Target, the retrovirus-related Pol polyprotein from transposon TNT 1-94 (Pentapetalae): MDIDYAIRKDEPPKIIETSTPDQVGLYEKWERSNHLLVMFIKTKISTAIRASVEQYSNVRELLKAIDAQFVISDKALVSTLVMQFSSIKLTGIRGVHDHIMRMRDIAAQLKVLEVEMSETFLVHYILCTLP

Starting design, an 83-residue minibinder: SGASAEDYALARRIMVNIIRANYPLLKAEIAASGGLYSEEEVERLKKQFYDKMLSDMRAFYSFFGMPFDEEDFKRVADAIMSQ

Folding the sequences together gives this model.
Amino acid sequence: MDIDYAIRKDEPPKIIETSTPDQVGLYEKWERSNHLLVMFIKTKISTAIRASVEQYSNVRELLKAIDAQFVISDKALVSTLVMQFSSIKLTGIRGVHDHIMRMRDIAAQLKVLEVEMSETFLVHYILCTLP
Amino acid sequence: SGASAEDYALARRIMVNIIRANYPLLKAEIAASGGLYSEEEVERLKKQFYDKMLSDMRAFYSFFGMPFDEEDFKRVADAIMSQ
Repeated sequence: MDIDYAIRKDEPPKIIETSTPDQVGLYEKWERSNHLLVMFIKTKISTAIRASVEQYSNVRELLKAIDAQFVISDKALVSTLVMQFSSIKLTGIRGVHDHIMRMRDIAAQLKVLEVEMSETFLVHYILCTLP
Repeated sequence: SGASAEDYALARRIMVNIIRANYPLLKAEIAASGGLYSEEEVERLKKQFYDKMLSDMRAFYSFFGMPFDEEDFKRVADAIMSQ
């Protein structure tokens, strides 16, 4: 069974009396995949989030609804992280390793929030923060 | 492979959202203690959370037949738990 099918495909047209066996089979494959994914996600998120998204039965719409729970806080966090990243400078010769790791940790947090810097940019920027 | 770059991106969003949806409960429990948890107890609770999420993500990727990048999981979990 292609369990990840509902991740990859939009919901097919609903079954009607004129649907072919192939169309019925495609819809049933999608429906099983979608149901398993929706149930997995709902059982693994907190009760508070689950309550606010319980009405969603399509995996893609469920994920969009979960993302929406974080839109405002994500924007604020991105702004904070960018401010921190852009303001960090090493003012002495001590702690270069820790400084680089701190900047890479901020970059990793930004990547989780879908704000990615290329490795080339990151390397050059970090170098500019050194004395 | 039957999985595209888009499929891996979506699975990763599922992983990130599950961790993000659960971590605030741990933070609230620690905060509600009023500082009564020792540093050792806080680290134990964070380790338990991390291990639970790792176990759930292993199950997710295994059940859906997708390769699991556990190094990426570690980076995501560390990033979320540092917030």

The site was largely helical, combining hydrophobic target residues such as F40, I41 and L63 with the charged R8, K44, D67 and D74. Binder helix 1 ran across it from target R8 to F70, helix 2 covered target I3, L36, L37, F40 and K44, and helix 3 met target Q109 and V112. All effects on binding described here are predictions, drawn from structures that were computed rather than measured. Below, residues belong to the binder unless assigned to the target.

Round 1 combined L10K, R20H, L25F and F63R, and predicted affinity fell sharply. In the starting design, L10 lay against target L63 and F63 against target I3 and L36, while R20 formed salt bridges with target D67 and D74. The variant could not be placed reliably. Putting charges on hydrophobic surfaces and shortening R20 were both plausible causes, whereas L25 had only grazed the target.

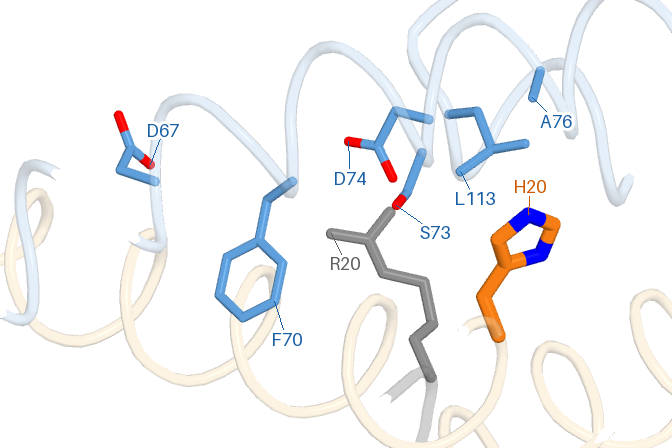
R20H near target D67, F70 and D74, with the old side chain in gray, the new one in orange and target residues in blue. Here and below, any dashes link polar atoms that lie close in one sampled model; the text follows the consensus of the predictions, so the two can differ.

In round 2, R13M, A21S, D56Q and A79R greatly reduced predicted binding. The mutations removed the charges that paired R13 with target D67 and D56 with target K44. They also put polar side chains where A21 had fitted against target I45 and A79 against target Q109. No dependable binding geometry emerged, and the individual costs could not be separated.

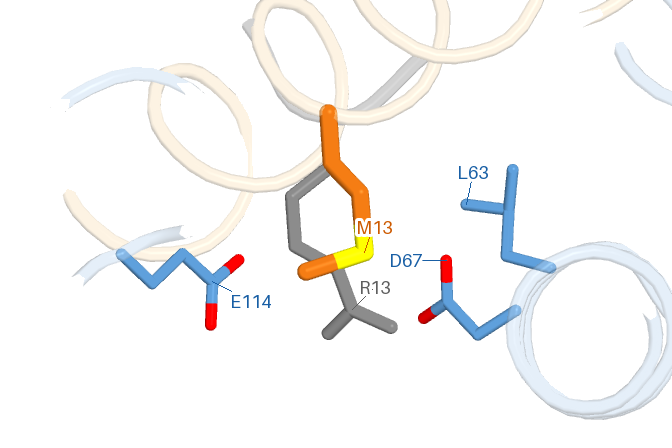
R13M with target L63, D67 and E114, the variant superimposed on the earlier design's pose.

Round 3 tested D56Q alone, which ranked worse than the starting design. From helix 2, D56 had rested against target K44 and formed a salt bridge with it. Glutamine can hydrogen-bond but carries no charge, and the variant's placement became uncertain, suggesting that the ion pair helped to seat this helix.

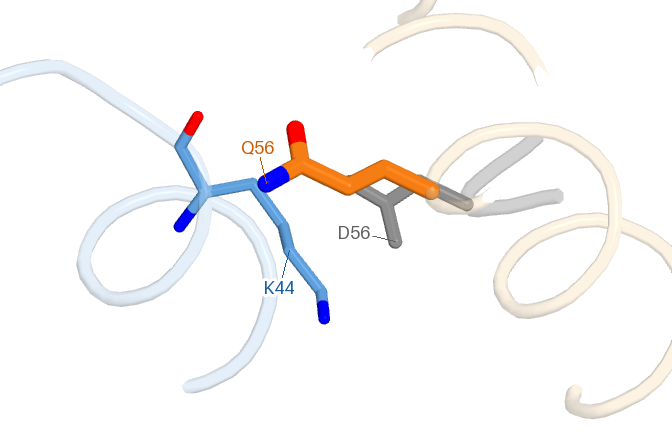
D56Q beside target K44.

D7E, R13E, I14V and R20F, in round 4, were predicted to destabilize the complex severely. D7E kept the charge that had paired with target R8, but R13E and R20F removed the positive charges facing target D67 and D74. I14V also shortened a side chain lodged against target I41 and L63. Without a trustworthy model, repulsion and looser packing remained only likely explanations. The starting sequence stayed the working design.

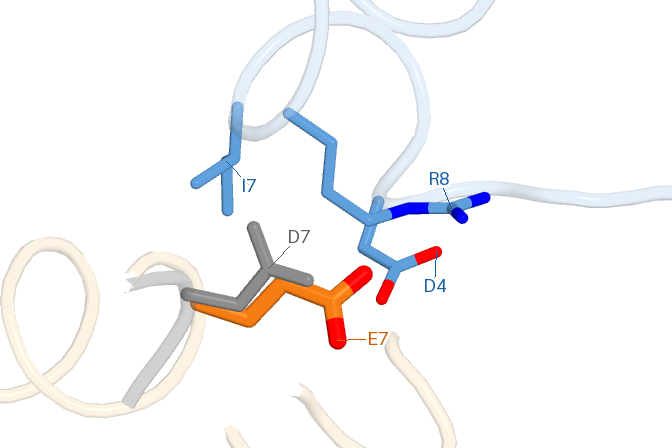
D7E with target D4, I7 and R8, the variant overlaid on the earlier pose.

Round 5 introduced F64V, and predicted affinity rose. On helix 2, F64 had contacted target I3 and L37, whereas the valine met target I7. A compact aliphatic side chain may have fitted this hydrophobic corner more easily than an aromatic ring. F64V was carried into the working design.

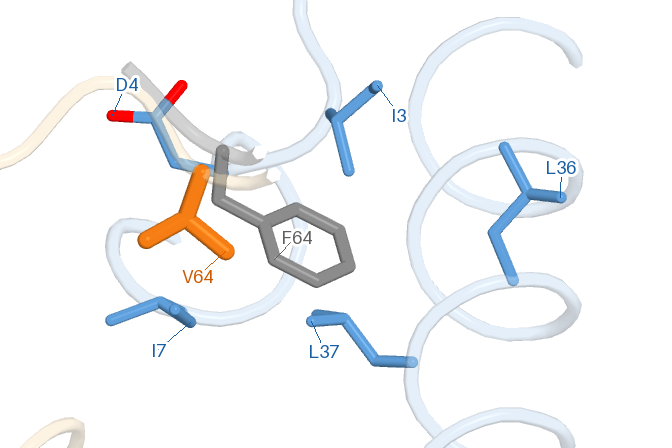
F64V among target I3, D4, I7, L36 and L37.

The round 6 variant, with F63I, V64K, M66H and I80V, ranked far worse. I63 kept the contact with target I3 but no longer reached target F40. K64 left target I7 for target I3 and a salt bridge with target D4, V80 scarcely reached target V112, and H66 made no lasting contact. Elsewhere, L10 lost target L63 while I14 gained target I7. The new ion pair apparently could not make up for thinner hydrophobic packing.

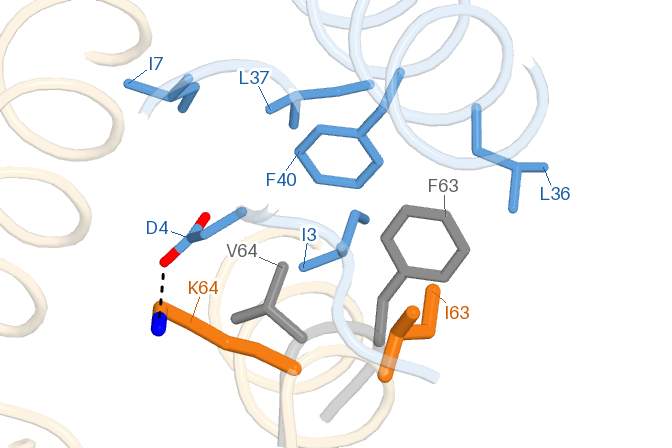
V64K and F63I with target I3, D4, I7 and F40.

Predicted binding was much reduced by R20I, M66L, A79I and I80E in round 7. R20 had lain along target F70 while pairing with target D74, a double role that isoleucine cannot fill. On helix 3, I80E put a carboxylate where a nonpolar side chain had met target V112. Either could have been costly, but the modelled complex was too uncertain to apportion the loss.

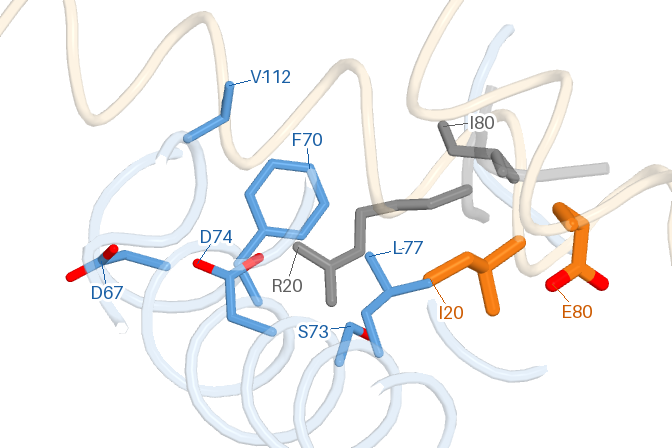
R20I and I80E with target F70, D74, L77 and V112.

Round 8 brought I18F, R20H, A21Y and Q83M, which together were expected to reduce affinity greatly. I18 had sat against target F40 and K44, A21 against target I45 and I49, and Q83 against target L77. No convincing arrangement was found for the variant. Aromatic rings at positions 18 and 21 may have crowded helix 1 off the surface, and histidine would probably have lost the salt bridge to target D74.

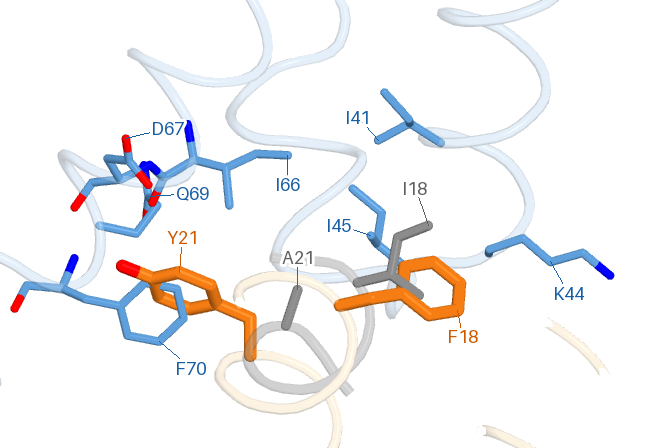
A21Y and I18F near target I41, K44, I45 and F70, the variant superimposed on the earlier pose.

With N22R in round 9, predicted affinity fell. N22 had hydrogen-bonded to the backbone of target K44 and S46. Arginine kept the bond to target K44 and lay against target K44 and I45, but lost the bond to target S46, although A21 gained a main-chain hydrogen bond there. The short amide seemed better matched to this stretch of target backbone.

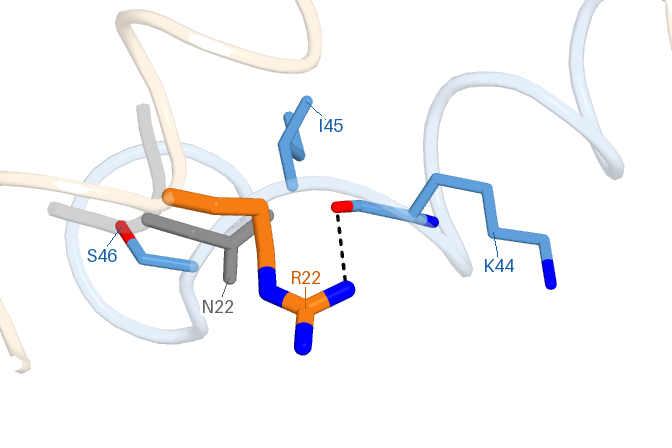
N22R beside target K44, I45 and S46.

In round 10, D7H, L10E, I18V and R20A were predicted to destabilize the complex strongly. All lay on helix 1, where D7 had touched target R8, L10 target I7 and L63, and I18 target F40 and K44. The variant had no well-defined position on the target. An acid facing nonpolar residues probably contributed, as did removing the reach of R20 to target F70 and D74.

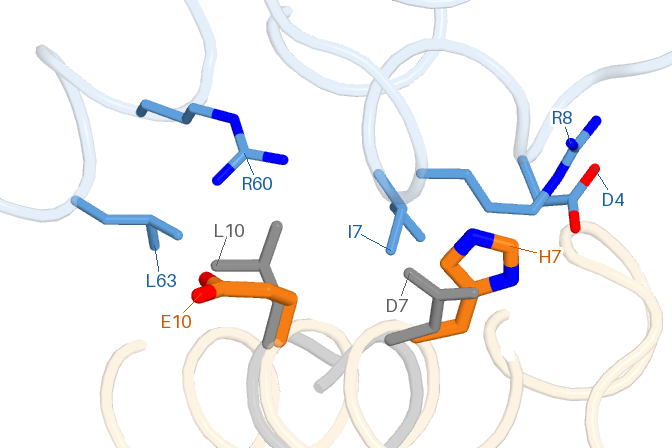
L10E and D7H with target I7, R8, R60 and L63, the variant overlaid on the earlier pose.

Round 11 paired V16A with I18Q and ranked far worse. V16 had only brushed target V112, whereas I18 had been seated against target F40 and K44. A polar amide at that hydrophobic contact was thus the likelier cause, although neither mutation was tested alone and the new contacts could not be determined.

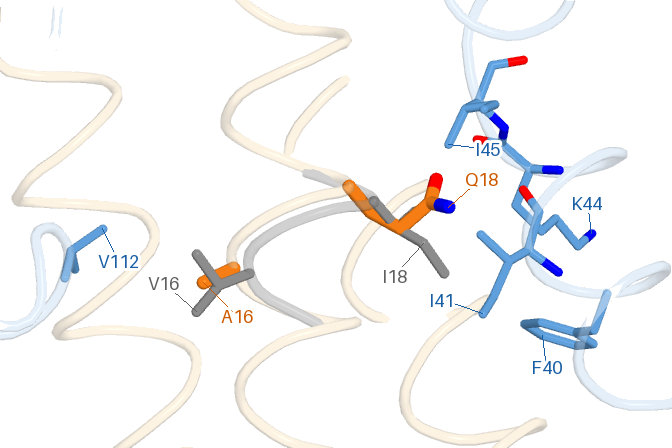
I18Q and V16A with target F40, I41, K44 and V112, the variant placed in the earlier pose.

R12L, the only mutation in round 12, reduced predicted binding. R12 had been near the similarly charged target K111, and the leucine made no persistent contact with the target. Removing a possible repulsion might have been expected to help, so the contacts did not explain the result.

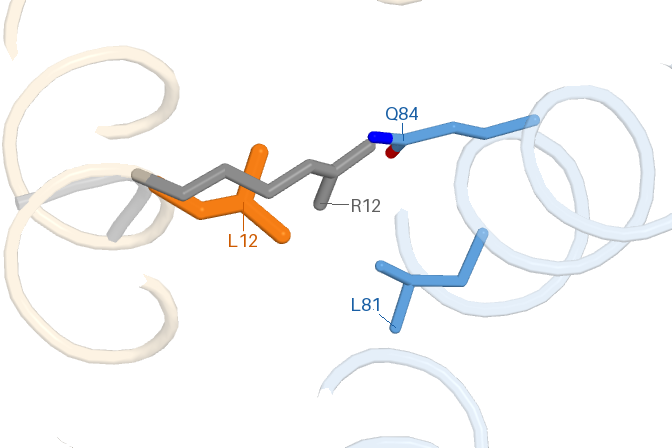
R12L near target L81 and Q84, the old binder superimposed on the new pose.

Predicted affinity fell steeply with I14N and I80V in round 13. I14 had nestled against target I41 and L63, and I80 against target V112. The variant could not be positioned with confidence. Asparagine is costly to bury without hydrogen-bond partners, and valine offers less surface than isoleucine, so both mutations may have mattered.

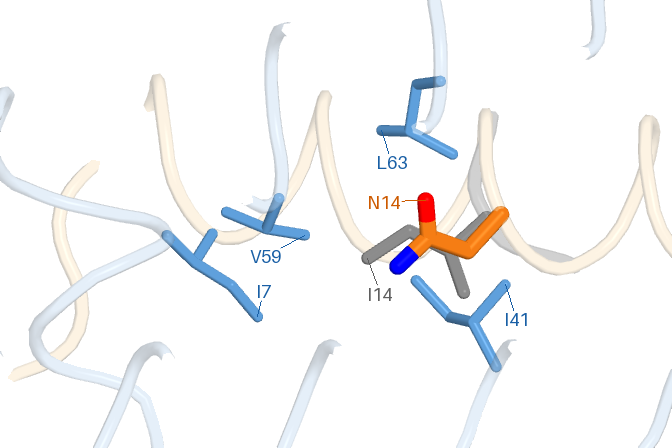
I14N among target I7, I41, V59 and L63, the variant overlaid on the earlier pose.

Round 14 combined I14N with V76Y, and predicted binding was greatly reduced. V76 had contacted target V112, where tyrosine may have been too bulky, though no reliable structure showed this. The similar result in round 13 pointed to the shared I14N, without isolating it. The working design still carried only F64V.

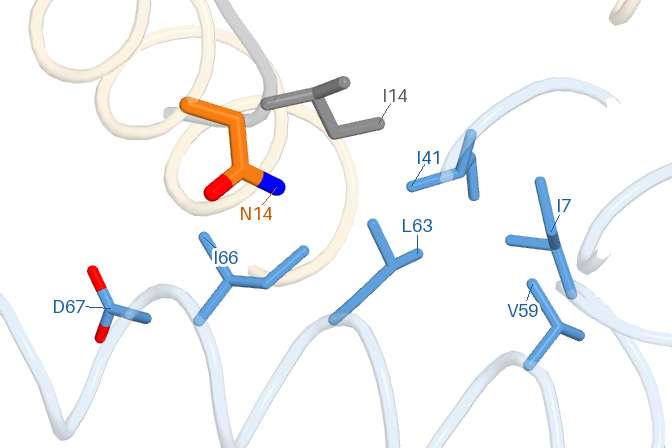
I14N with target I7, I41, V59, L63, I66 and D67.

In round 15, N17D and V64I were predicted to stabilize the complex. D17 stayed against target L63 and I66 but traded a hydrogen bond with target D67 for proximity between like charges. Meanwhile, R20 gained a salt bridge to target D67, which may have offset the repulsion. I64 contacted target I7 as valine had, with a slightly larger aliphatic side chain. Neither mutation could be credited alone, and both entered the working design.

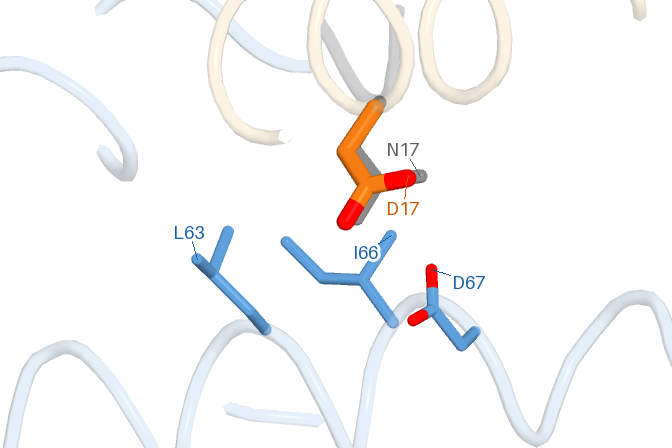
N17D beside target L63, I66 and D67.

F60M, in round 16, was expected to reduce affinity. Both side chains lay against target F40, but in the variant the neighbouring F63 shifted from target F40 to target L37. A rigid ring at position 60 may have supported this aromatic cluster better than flexible methionine, and F60 was retained.

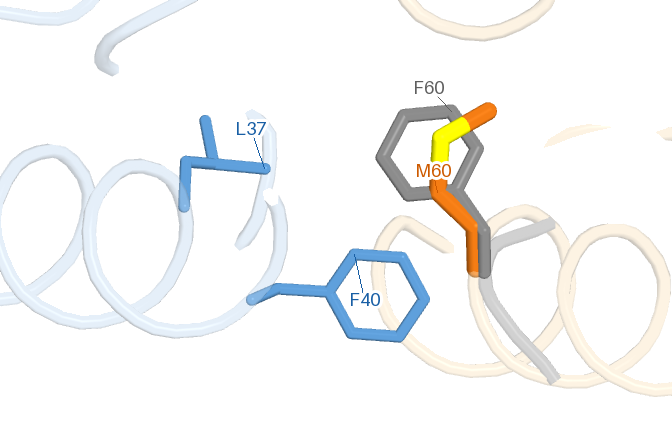
F60M next to target L37 and F40.

Round 17 made R20K and D56L, and predicted affinity fell by a wide margin. R20 had bridged target D67 and D74 while resting on target F70. Lysine keeps the charge but lacks arginine's broad hydrogen-bonding group, and leucine cannot replace the salt bridge from D56 to target K44. The binding mode was unresolved, but the result agreed with round 3 in suggesting a preference for an acid at position 56.

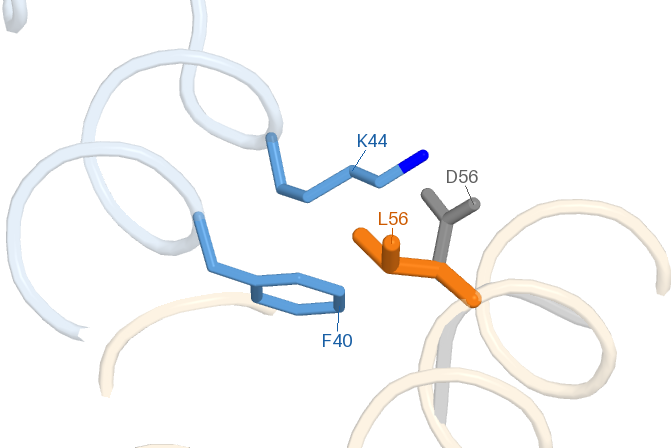
D56L with target F40 and K44, the variant superimposed on the earlier pose.

Round 18 combined A3F, D17N, L25E and Q83H, and predicted binding was improved. A3 had made no lasting contact, whereas F3 lay against target D4 and R8. N17 recovered its hydrogen bond to target D67, and H83 kept the contact with target L77 while adding a hydrogen bond to target Q109. E25, like the leucine before it, hardly reached target S46. Elsewhere, D7 gained a contact with target I7 and I64 lost one. The new contacts at the chain ends and the relief of repulsion at position 17 could each have contributed, and all four mutations were kept.

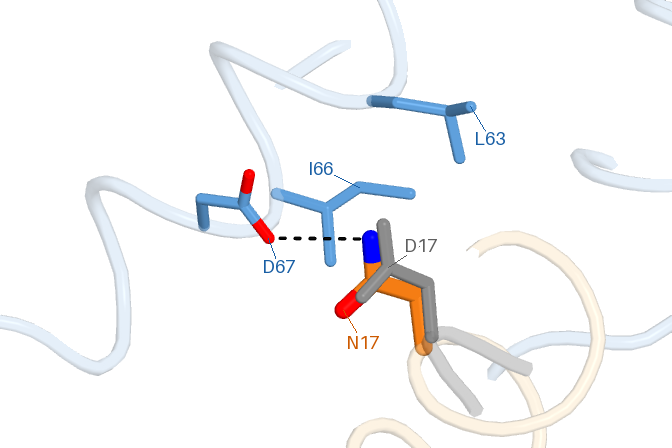
D17N beside target L63, I66 and D67.

The round 18 variant was the best overall. It ranked far better than the starting design, from which it differed by A3F, L25E, F64I and Q83H, and its interface was predicted with confidence.

Final design: SGFSAEDYALARRIMVNIIRANYPELKAEIAASGGLYSEEEVERLKKQFYDKMLSDMRAFYSFIGMPFDEEDFKRVADAIMSH

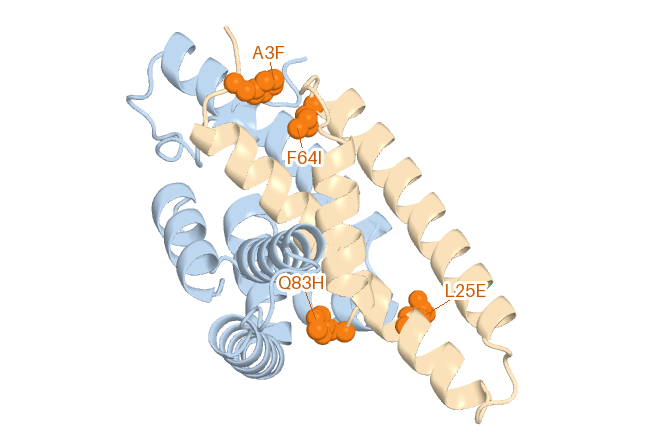
The whole final complex, with the target in pale blue, the binder in pale orange and side chains that differ from the start as orange spheres.

Against this target, the predictions favored a hydrophobic centre bordered by matched charges. Helix 1 carried much of the interface, with aliphatic L10, I14 and I18 on target I7, F40, I41 and L63, a small A21 against target I45 and I49, and the short amide of N22 on the target backbone. Around these, R13 and R20 faced the acidic patch of target D67 and D74, D7 paired with target R8, and D56 with target K44. On helix 2, the predictions favored aromatic rings at positions 60 and 63 and valine or isoleucine at 64, and on helix 3, nonpolar V76 and I80 against target V112.

Single mutations supported R12, N22, D56, F60 and the smaller side chain at 64. The other preferences, including F3 and H83, rested on combined changes, and position 17 accepted either asparagine or aspartate. The predictions argued against polar or charged residues at positions 10, 14, 18, 63 and 80, bulky rings at 18 and 21, and losing the arginine at 20 or the negative charge at 56.